Substitutions in a nanobody modelled against a glutamyl-tRNA reductase dimerisation domain-containing protein

The target was a tetrapyrrole biosynthesis glutamyl-tRNA reductase dimerisation domain-containing protein from Candidatus Roizmanbacteria, or possibly one domain of it. The site comprised a helical surface and the adjoining C-terminal tail, and the binder was a 125-residue nanobody.

Target sequence: MLRKKIVEDQIRALKNREADRLSTLRYILAQIKNKEIDKKSFDATHDKQELTDEEVVAVLRKICKELIESIAAFKKGDRQDLVSEYQKQLVIVNSYLPKL

Starting nanobody: QVQLVETGGGLVQTGGSLRLSCKASGRTSSIYAMGWFRQAPGKERDFVAKITSSDGSTTYADSVKGRFTISRDNASNMVYLLMNNLKPEDTAVYYCAASVLFPVGGELLDIAPYWGQGTQVTVSS

The two are predicted to dock like this:
Amino acid sequence: MLRKKIVEDQIRALKNREADRLSTLRYILAQIKNKEIDKKSFDATHDKQELTDEEVVAVLRKICKELIESIAAFKKGDRQDLVSEYQKQLVIVNSYLPKL
Amino acid sequence: QVQLVETGGGLVQTGGSLRLSCKASGRTSSIYAMGWFRQAPGKERDFVAKITSSDGSTTYADSVKGRFTISRDNASNMVYLLMNNLKPEDTAVYYCAASVLFPVGGELLDIAPYWGQGTQVTVSS
């Protein structure tokens, strides 16, 4: 469900020529695929093993944490260009995460 | 950027009381709400109570209304959950959560909440 929504949004971003959104979604999907490869390496079947919604949320939370840490570091380094860039990515990744 | 530490869990008999505490540290000025969730063995994490920073309004799950009270000390960044008339079905790990607004340019973004590591509450028959 969540994985499928991210894939569909990537296709839409490509069709709409949203380069920044597309780049962020491709990064998210690469991280998801890396985790799926790790799951698959313990199973000699040919079946695909997609991440569950809970596992996708864990990947997204890790990405958000890393973005927030990077933004803080770039602010300390007076790199507002990178702050702005990473904030755009944070908005996109955060939009897939549940809130209280 | 925000760390949450729960304390006050333990073993109590049915009908008893406990008070849980949650201390927030780090960039706490951006916290706009704090709350408690609980997770019983083999079950999903369920909402218990929350309190907003702006006006102190509270929300409770139906299963705890009238028995549990959430409160906040803004000066110490503490949130409390007073649990009265405890029942065996209240047995769970209790987690503190904080909702934070994160600055993005000139605006504030509601980001995914921060969580504590939990404190065990066990209510014996």

All structures and binding outcomes were computed rather than measured. Numbering is sequential along each chain and follows no antibody scheme.

The starting design, the first lead, engaged the target mainly through its third hypervariable loop, CDR3. Binder Phe102, Val104 and Leu109 lay against the helices, while the loop backbone hydrogen-bonded to target Gln87 and Asn94. Binder Phe37, Ala97, Ser99 and Pro113 surrounded the target's terminal Leu100.

Relative to the starting design, alanine 98 to valine with aspartate 110 to glutamate made the nanobody a better predicted binder. Binder residue 98 only grazed target Leu100 in either form. The longer Glu110 kept the backbone hydrogen bond to target Asn94 and reached target Lys99, whose positive charge may suit it. Binder Lys50 also gained a hydrogen bond to the backbone of target Leu100. Both substitutions were carried forward in the current lead.

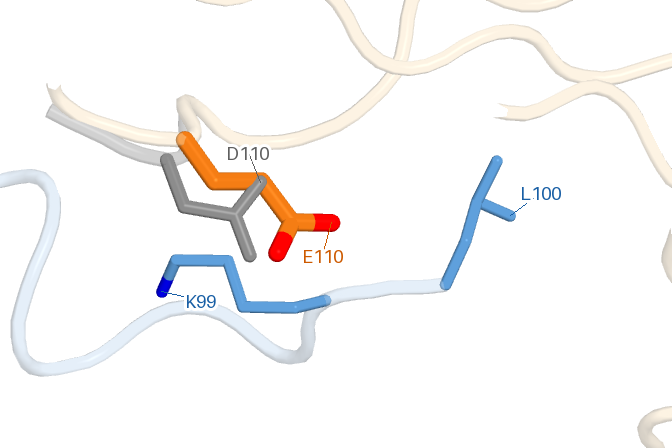
Aspartate 110 to glutamate beside target Lys99 and Leu100, with the old side chain gray, the new one orange and target residues blue. Here and below, any dashes link polar atoms that lie close in one sampled model; only those that persist from model to model count as bonds in the text.

Glycine 105 to threonine with isoleucine 111 to asparagine greatly hindered predicted binding. Binder Gly105 had brushed target Gln87, and Ile111 had rested against target Asn94. The candidate could not be placed reliably, so crowding at 105 and lost nonpolar packing at 111 remained conjectures.

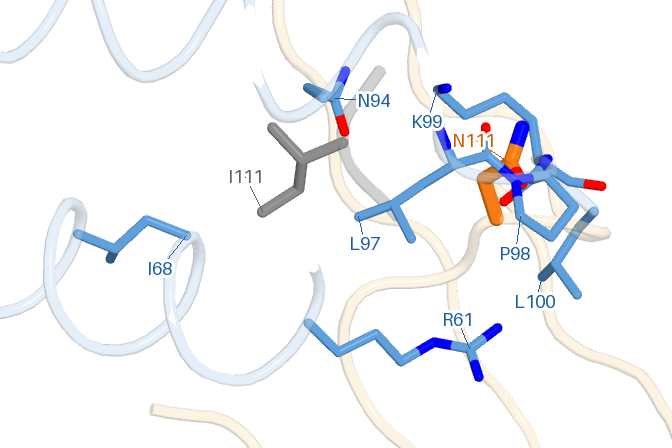
Isoleucine 111 to asparagine, overlaid on the earlier pose, near target Arg61, Ile68 and Asn94.

Predicted binding after serine 99 to tyrosine, proline 103 to histidine and proline 113 to methionine was far worse than that of the current lead. Binder Ser99 and Pro113 had flanked target Leu100, and the Pro103 backbone had bonded to target Gln87. No dependable complex emerged, perhaps because larger side chains crowded the tail or the loop lost its proline restraints.

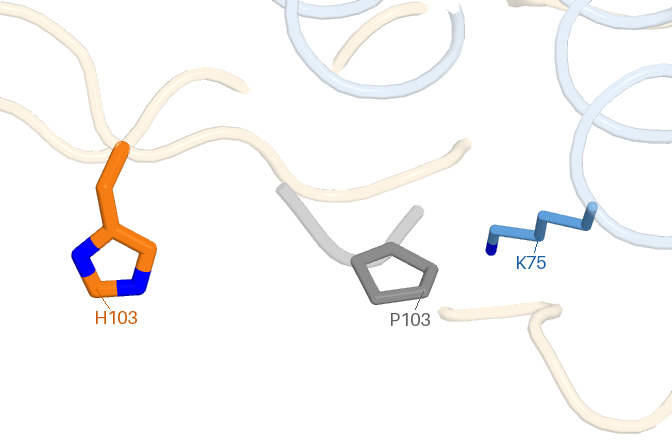
Proline 103 to histidine, overlaid on the earlier pose, near target Lys75.

With phenylalanine 102 to isoleucine and leucine 109 to methionine, computed affinity moved downward. Binder Phe102 had spanned target Ile68, Ile71 and Leu90, whereas isoleucine reached only Leu90. Binder Met109 kept target Val91 but lost Asn94. The broad ring probably covered this hydrophobic patch better, although the two effects were not separated.

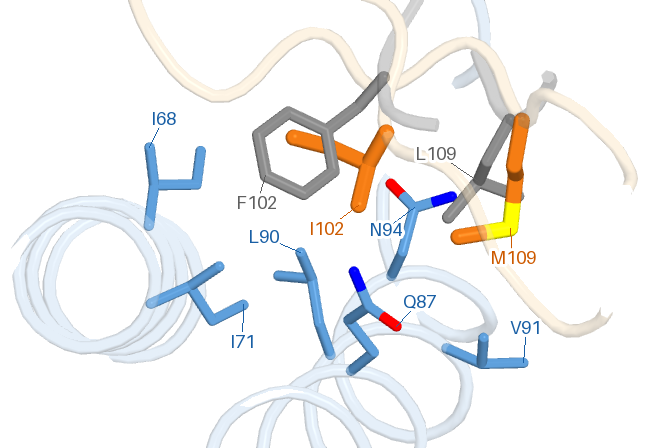
Phenylalanine 102 to isoleucine and leucine 109 to methionine, with target Ile68, Ile71, Leu90, Val91 and Asn94.

Upon changing proline 103 to glutamine and alanine 112 to methionine, the complex was predicted to form far less readily. Binder Pro103 and Ala112 had made backbone hydrogen bonds to target Gln87 and Asn94, respectively, and the alanine had touched target Leu97. The new arrangement was uncertain, but methionine may have been too long for that space.

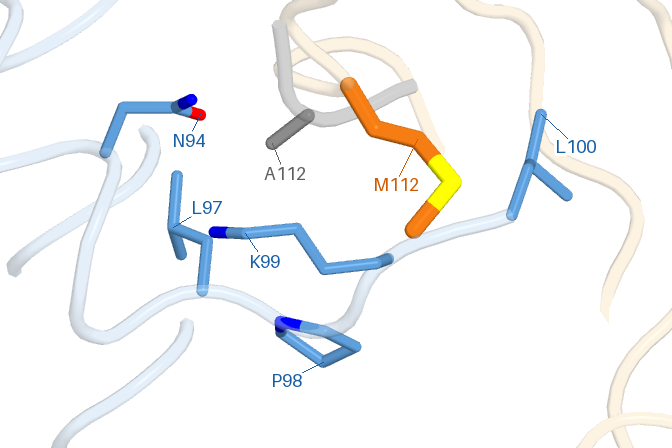
Alanine 112 to methionine, with target Asn94, Leu97 and Pro98.

Relative to the current lead, lysine 50 to tyrosine, leucine 109 to threonine and alanine 112 to phenylalanine gave a far poorer predicted binder. Binder Lys50 had bonded to target Leu100, Leu109 had covered target Val91 and Asn94, and Ala112 had adjoined target Leu97. Without a trustworthy placement, loss of the lysine, polarity at 109 and bulk at 112 were all plausible causes.

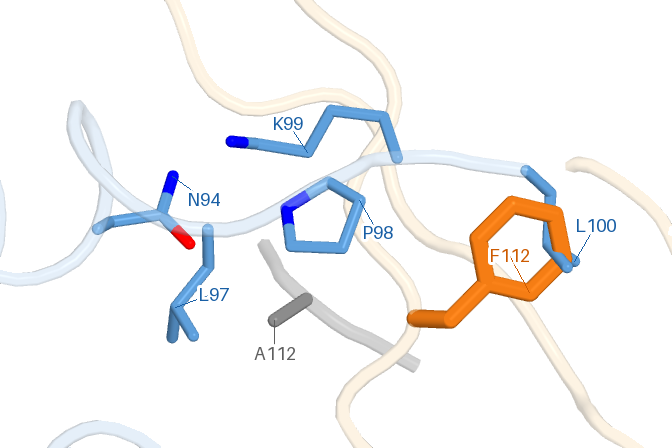
Alanine 112 to phenylalanine, overlaid on the earlier pose, near target Asn94, Leu97 and Pro98.

Glutamate 107 to glycine helped predicted binding, and this candidate became the current lead. Neither residue made lasting contact with the target. Elsewhere, binder Gly105 and Pro113 gained backbone hydrogen bonds to target Gln87 and Arg61, respectively, and Leu109 regained target Leu90. Glycine tolerates unusual backbone angles and may have let the loop settle more closely.

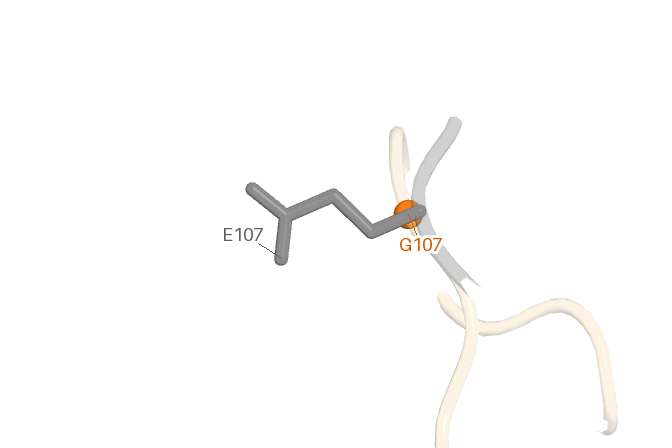
Glutamate 107 to glycine, with no target residue near enough to draw.

Modelled binding after valine 104 to aspartate, glycine 105 to glutamate and glutamate 110 to histidine was far worse than that of the current lead. Binder Val104 had leaned on target Gln87 and Val91, while the backbones of 105 and 110 had bonded to target Gln87 and Asn94. No reliable geometry was obtained, though a charge beside nonpolar Val91 could have been costly.

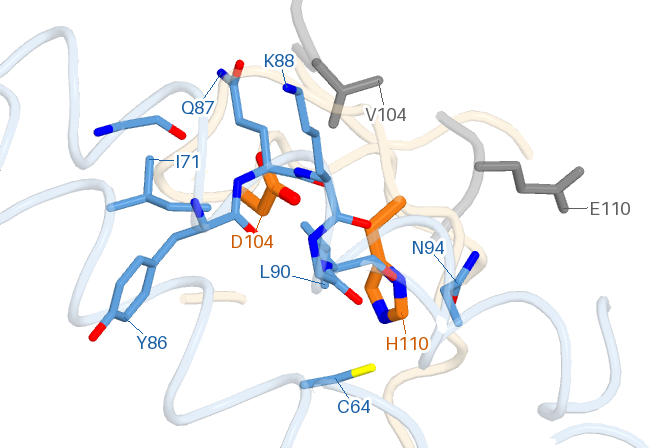
Glutamate 110 to histidine and valine 104 to aspartate, overlaid on the earlier pose, near target Gln87, Leu90 and Asn94.

With valine 104 to histidine, glutamate 110 to arginine and proline 113 to tyrosine, expected affinity dropped sharply. Binder Val104 and Glu110 had contacted the helical surface, and Pro113 had engaged target Arg61 and Leu100. The candidate found no convincing position, possibly because of added bulk or a positive charge near target Lys99.

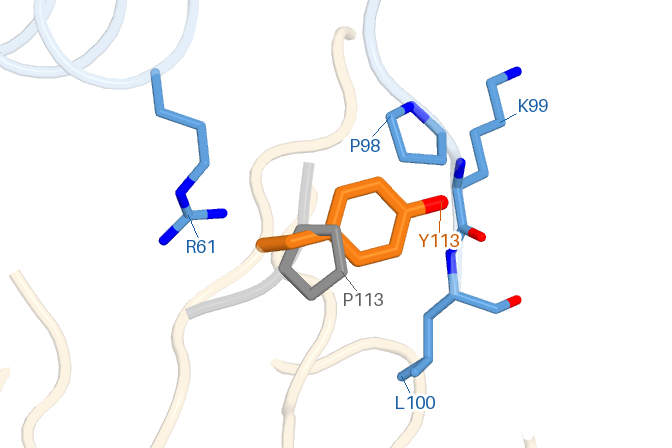
Proline 113 to tyrosine, overlaid on the earlier pose, near target Arg61, Pro98, Lys99 and Leu100.

Upon changing alanine 33 to leucine, alanine 97 to glycine and leucine 109 to valine, the complex was expected to form less readily. Target Leu100 gained packing from binder Leu33 and Trp115 but lost Ser99, while binder residue 97 remained marginal. Binder Leu109 had covered target Leu90, Val91 and Asn94, but valine only skimmed Val91. The new tail contacts apparently did not offset the losses.

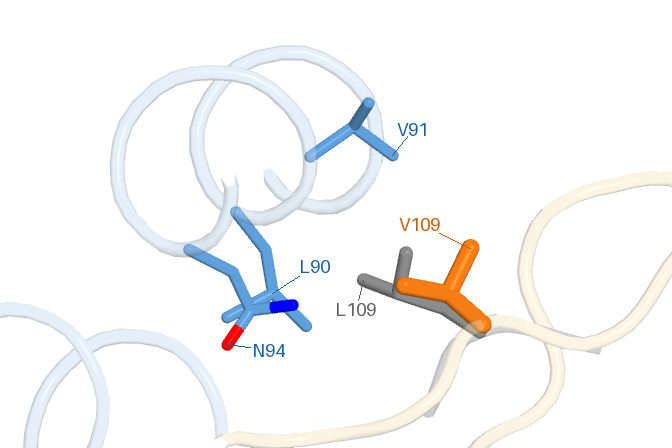
Leucine 109 to valine, with target Leu90, Val91 and Asn94.

Relative to the current lead, leucine 109 to valine alone made the nanobody a poorer predicted binder. Packing against target Leu90, Val91 and Asn94 dwindled to a faint touch on Asn94. In this loop, the shorter side chain seemed unable to reach across the helix.

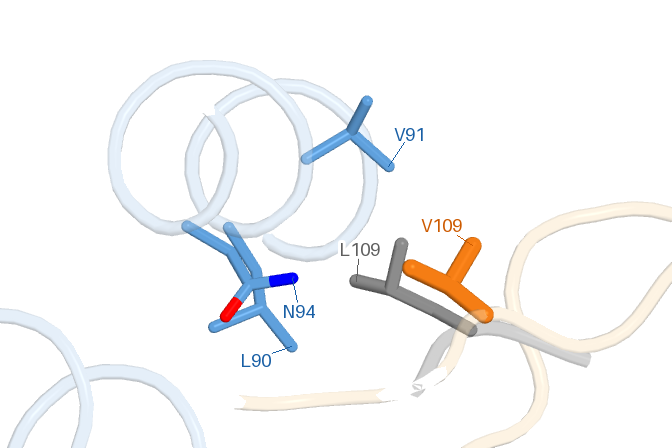
The single substitution leucine 109 to valine, beside target Leu90, Val91 and Asn94.

Valine 98 to alanine, proline 103 to glutamate and glutamate 110 to proline together hindered modelled binding. Binder residue 98 lost its light touch on target Leu100, while 103 and 110 kept their backbone hydrogen bonds. Binder Gln1 and Ile111 gained target Ile68 and Asn94, respectively, but Val104 left target Val91, and Leu109 and Ile111 left target Leu90. Preserved hydrogen bonds thus appeared insufficient when hydrophobic packing slipped.

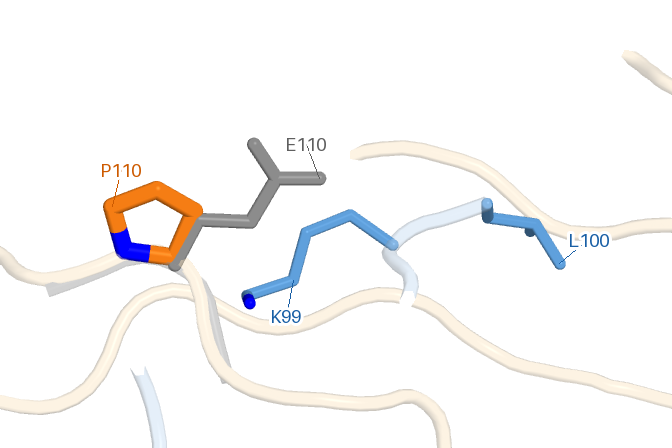
Glutamate 110 to proline, with target Lys99 and Leu100.

Predicted binding after tyrosine 32 to asparagine, leucine 109 to valine and alanine 112 to glycine was better than that of the current lead, and all three were carried forward. Binder residue 32 had no stable contact in either form, and Val109 only brushed target Val91 and Asn94. Binder Gly112 exchanged the alanine's contacts with target Asn94 and Leu97 for a backbone hydrogen bond to target Arg61, which Pro113 relinquished. Binder Glu110 gained a hydrogen bond to the backbone of target Leu100. Since Val109 alone had been unfavorable, one or both companions presumably compensated, perhaps through a rearrangement around the flexible glycine.

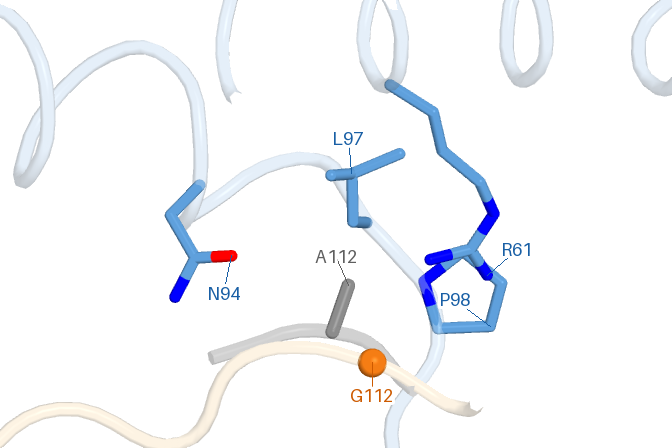
Alanine 112 to glycine, with target Arg61, Asn94, Leu97 and Pro98.

With valine 98 to alanine and valine 100 to isoleucine, computed affinity hardly moved, and the current lead was retained. Binder residue 98 still grazed target Leu100, and binder residue 100 still had no persistent contact. Binder Pro113 lost its packing on target Leu100 without evident cost.

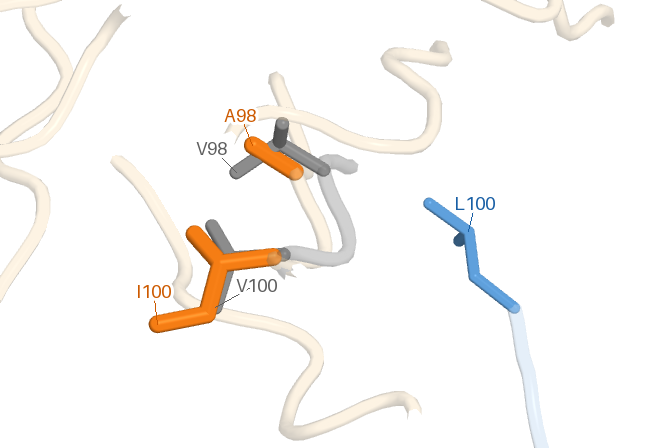
Valine 98 to alanine and valine 100 to isoleucine, with target Leu100.

Upon changing serine 53 to tryptophan, the complex was predicted to form about as readily. Neither side chain engaged the target consistently, so the large ring probably had nothing to cover. The substitution was not kept.

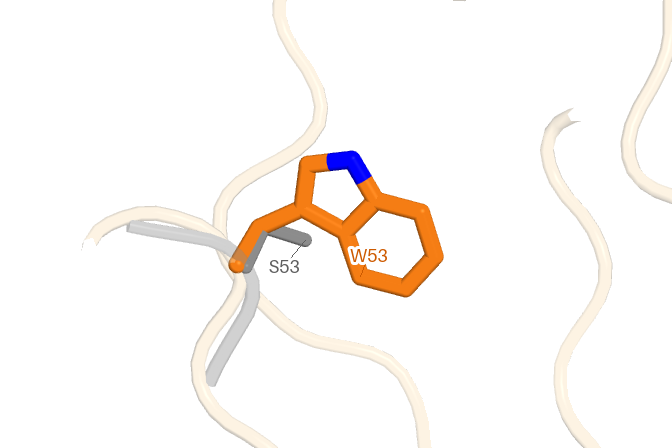
Serine 53 to tryptophan, with no target residue near enough to draw.

Relative to the current lead, proline 113 to aspartate made the nanobody a far poorer predicted binder. The residue shifted from target Leu100 to Arg61, and binder Glu110 lost its hydrogen bond to that leucine, although Ile111 gained target Asn94. An opposite charge nearby seemingly could not make up for a looser hold on the tail.

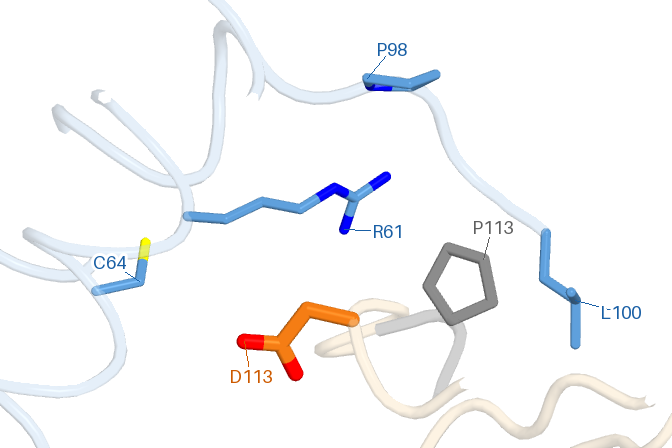
Proline 113 to aspartate, with target Arg61, Cys64, Pro98 and Leu100.

Proline 113 to asparagine severely hindered predicted binding. Asparagine still lay against target Leu100, binder Ala33 joined it there, and Ile111 gained target Asn94, yet the bond from binder Glu110 to the tail again disappeared. Because a neutral replacement also fared badly, proline's value probably lay in shaping the loop.

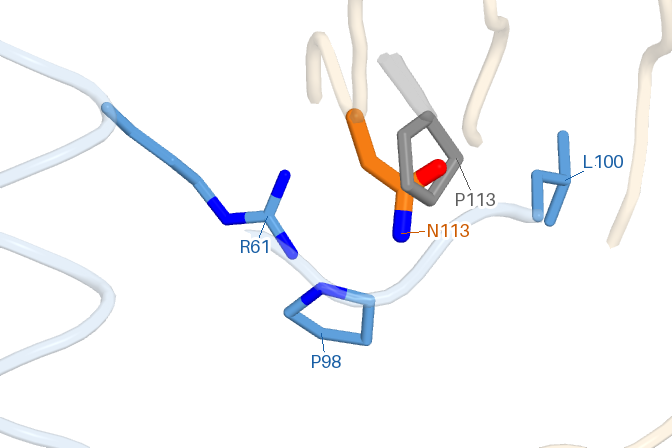
Proline 113 to asparagine, with target Arg61, Pro98 and Leu100.

Computed binding after phenylalanine 102 to tyrosine, glycine 105 to glutamate and isoleucine 111 to valine was far worse than that of the current lead. Binder Tyr102 lost target Ile71, and Val111 lost target Leu90. Binder Glu105 kept the backbone bond to target Gln87 and added a hydrogen bond to target Ser84, but Pro103 and Pro113 lost target Gln87 and Leu100, respectively. The new polar contact apparently could not repay these losses.

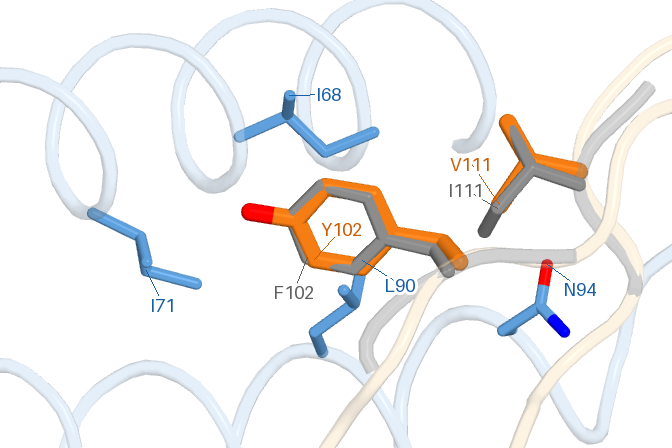
Phenylalanine 102 to tyrosine and isoleucine 111 to valine, with target Ile68, Ile71, Leu90 and Asn94.

The best design was the thirteenth candidate, which differed from the start by carrying Asn32, Val98, Gly107, Val109, Glu110 and Gly112. Its predicted binding was far better than the start's, with moderate confidence in the modelled interface.

Final nanobody: QVQLVETGGGLVQTGGSLRLSCKASGRTSSINAMGWFRQAPGKERDFVAKITSSDGSTTYADSVKGRFTISRDNASNMVYLLMNNLKPEDTAVYYCAVSVLFPVGGGLVEIGPYWGQGTQVTVSS

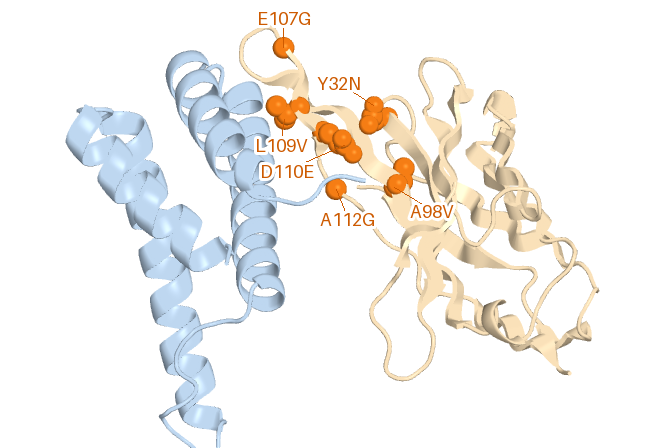
The final complex, with the target pale blue, the binder pale orange and side chains that differ from the start as orange spheres.

Overall, the predictions favored hydrophobic cover for the helices, with binder Phe102 and Ile111 on the target patch of Ile68, Ile71 and Leu90, and binder Val104 on target Val91. They favored enclosing target Leu100 with binder Phe37, Ser99 and Pro113, while the long polar Lys50 and Glu110 bonded to its backbone. The preferred loop offered backbone hydrogen bonds to target Arg61, Gln87 and Asn94, with glycine at 107, a small residue at 112 and proline at 113. Leucine was preferred at binder position 109, and valine was accepted only alongside Asn32 and Gly112. The predictions disfavored aspartate or asparagine at 113 and, on the weaker evidence of combined substitutions, bulk at 112, polar residues at 104 or 111, and replacement of Phe102.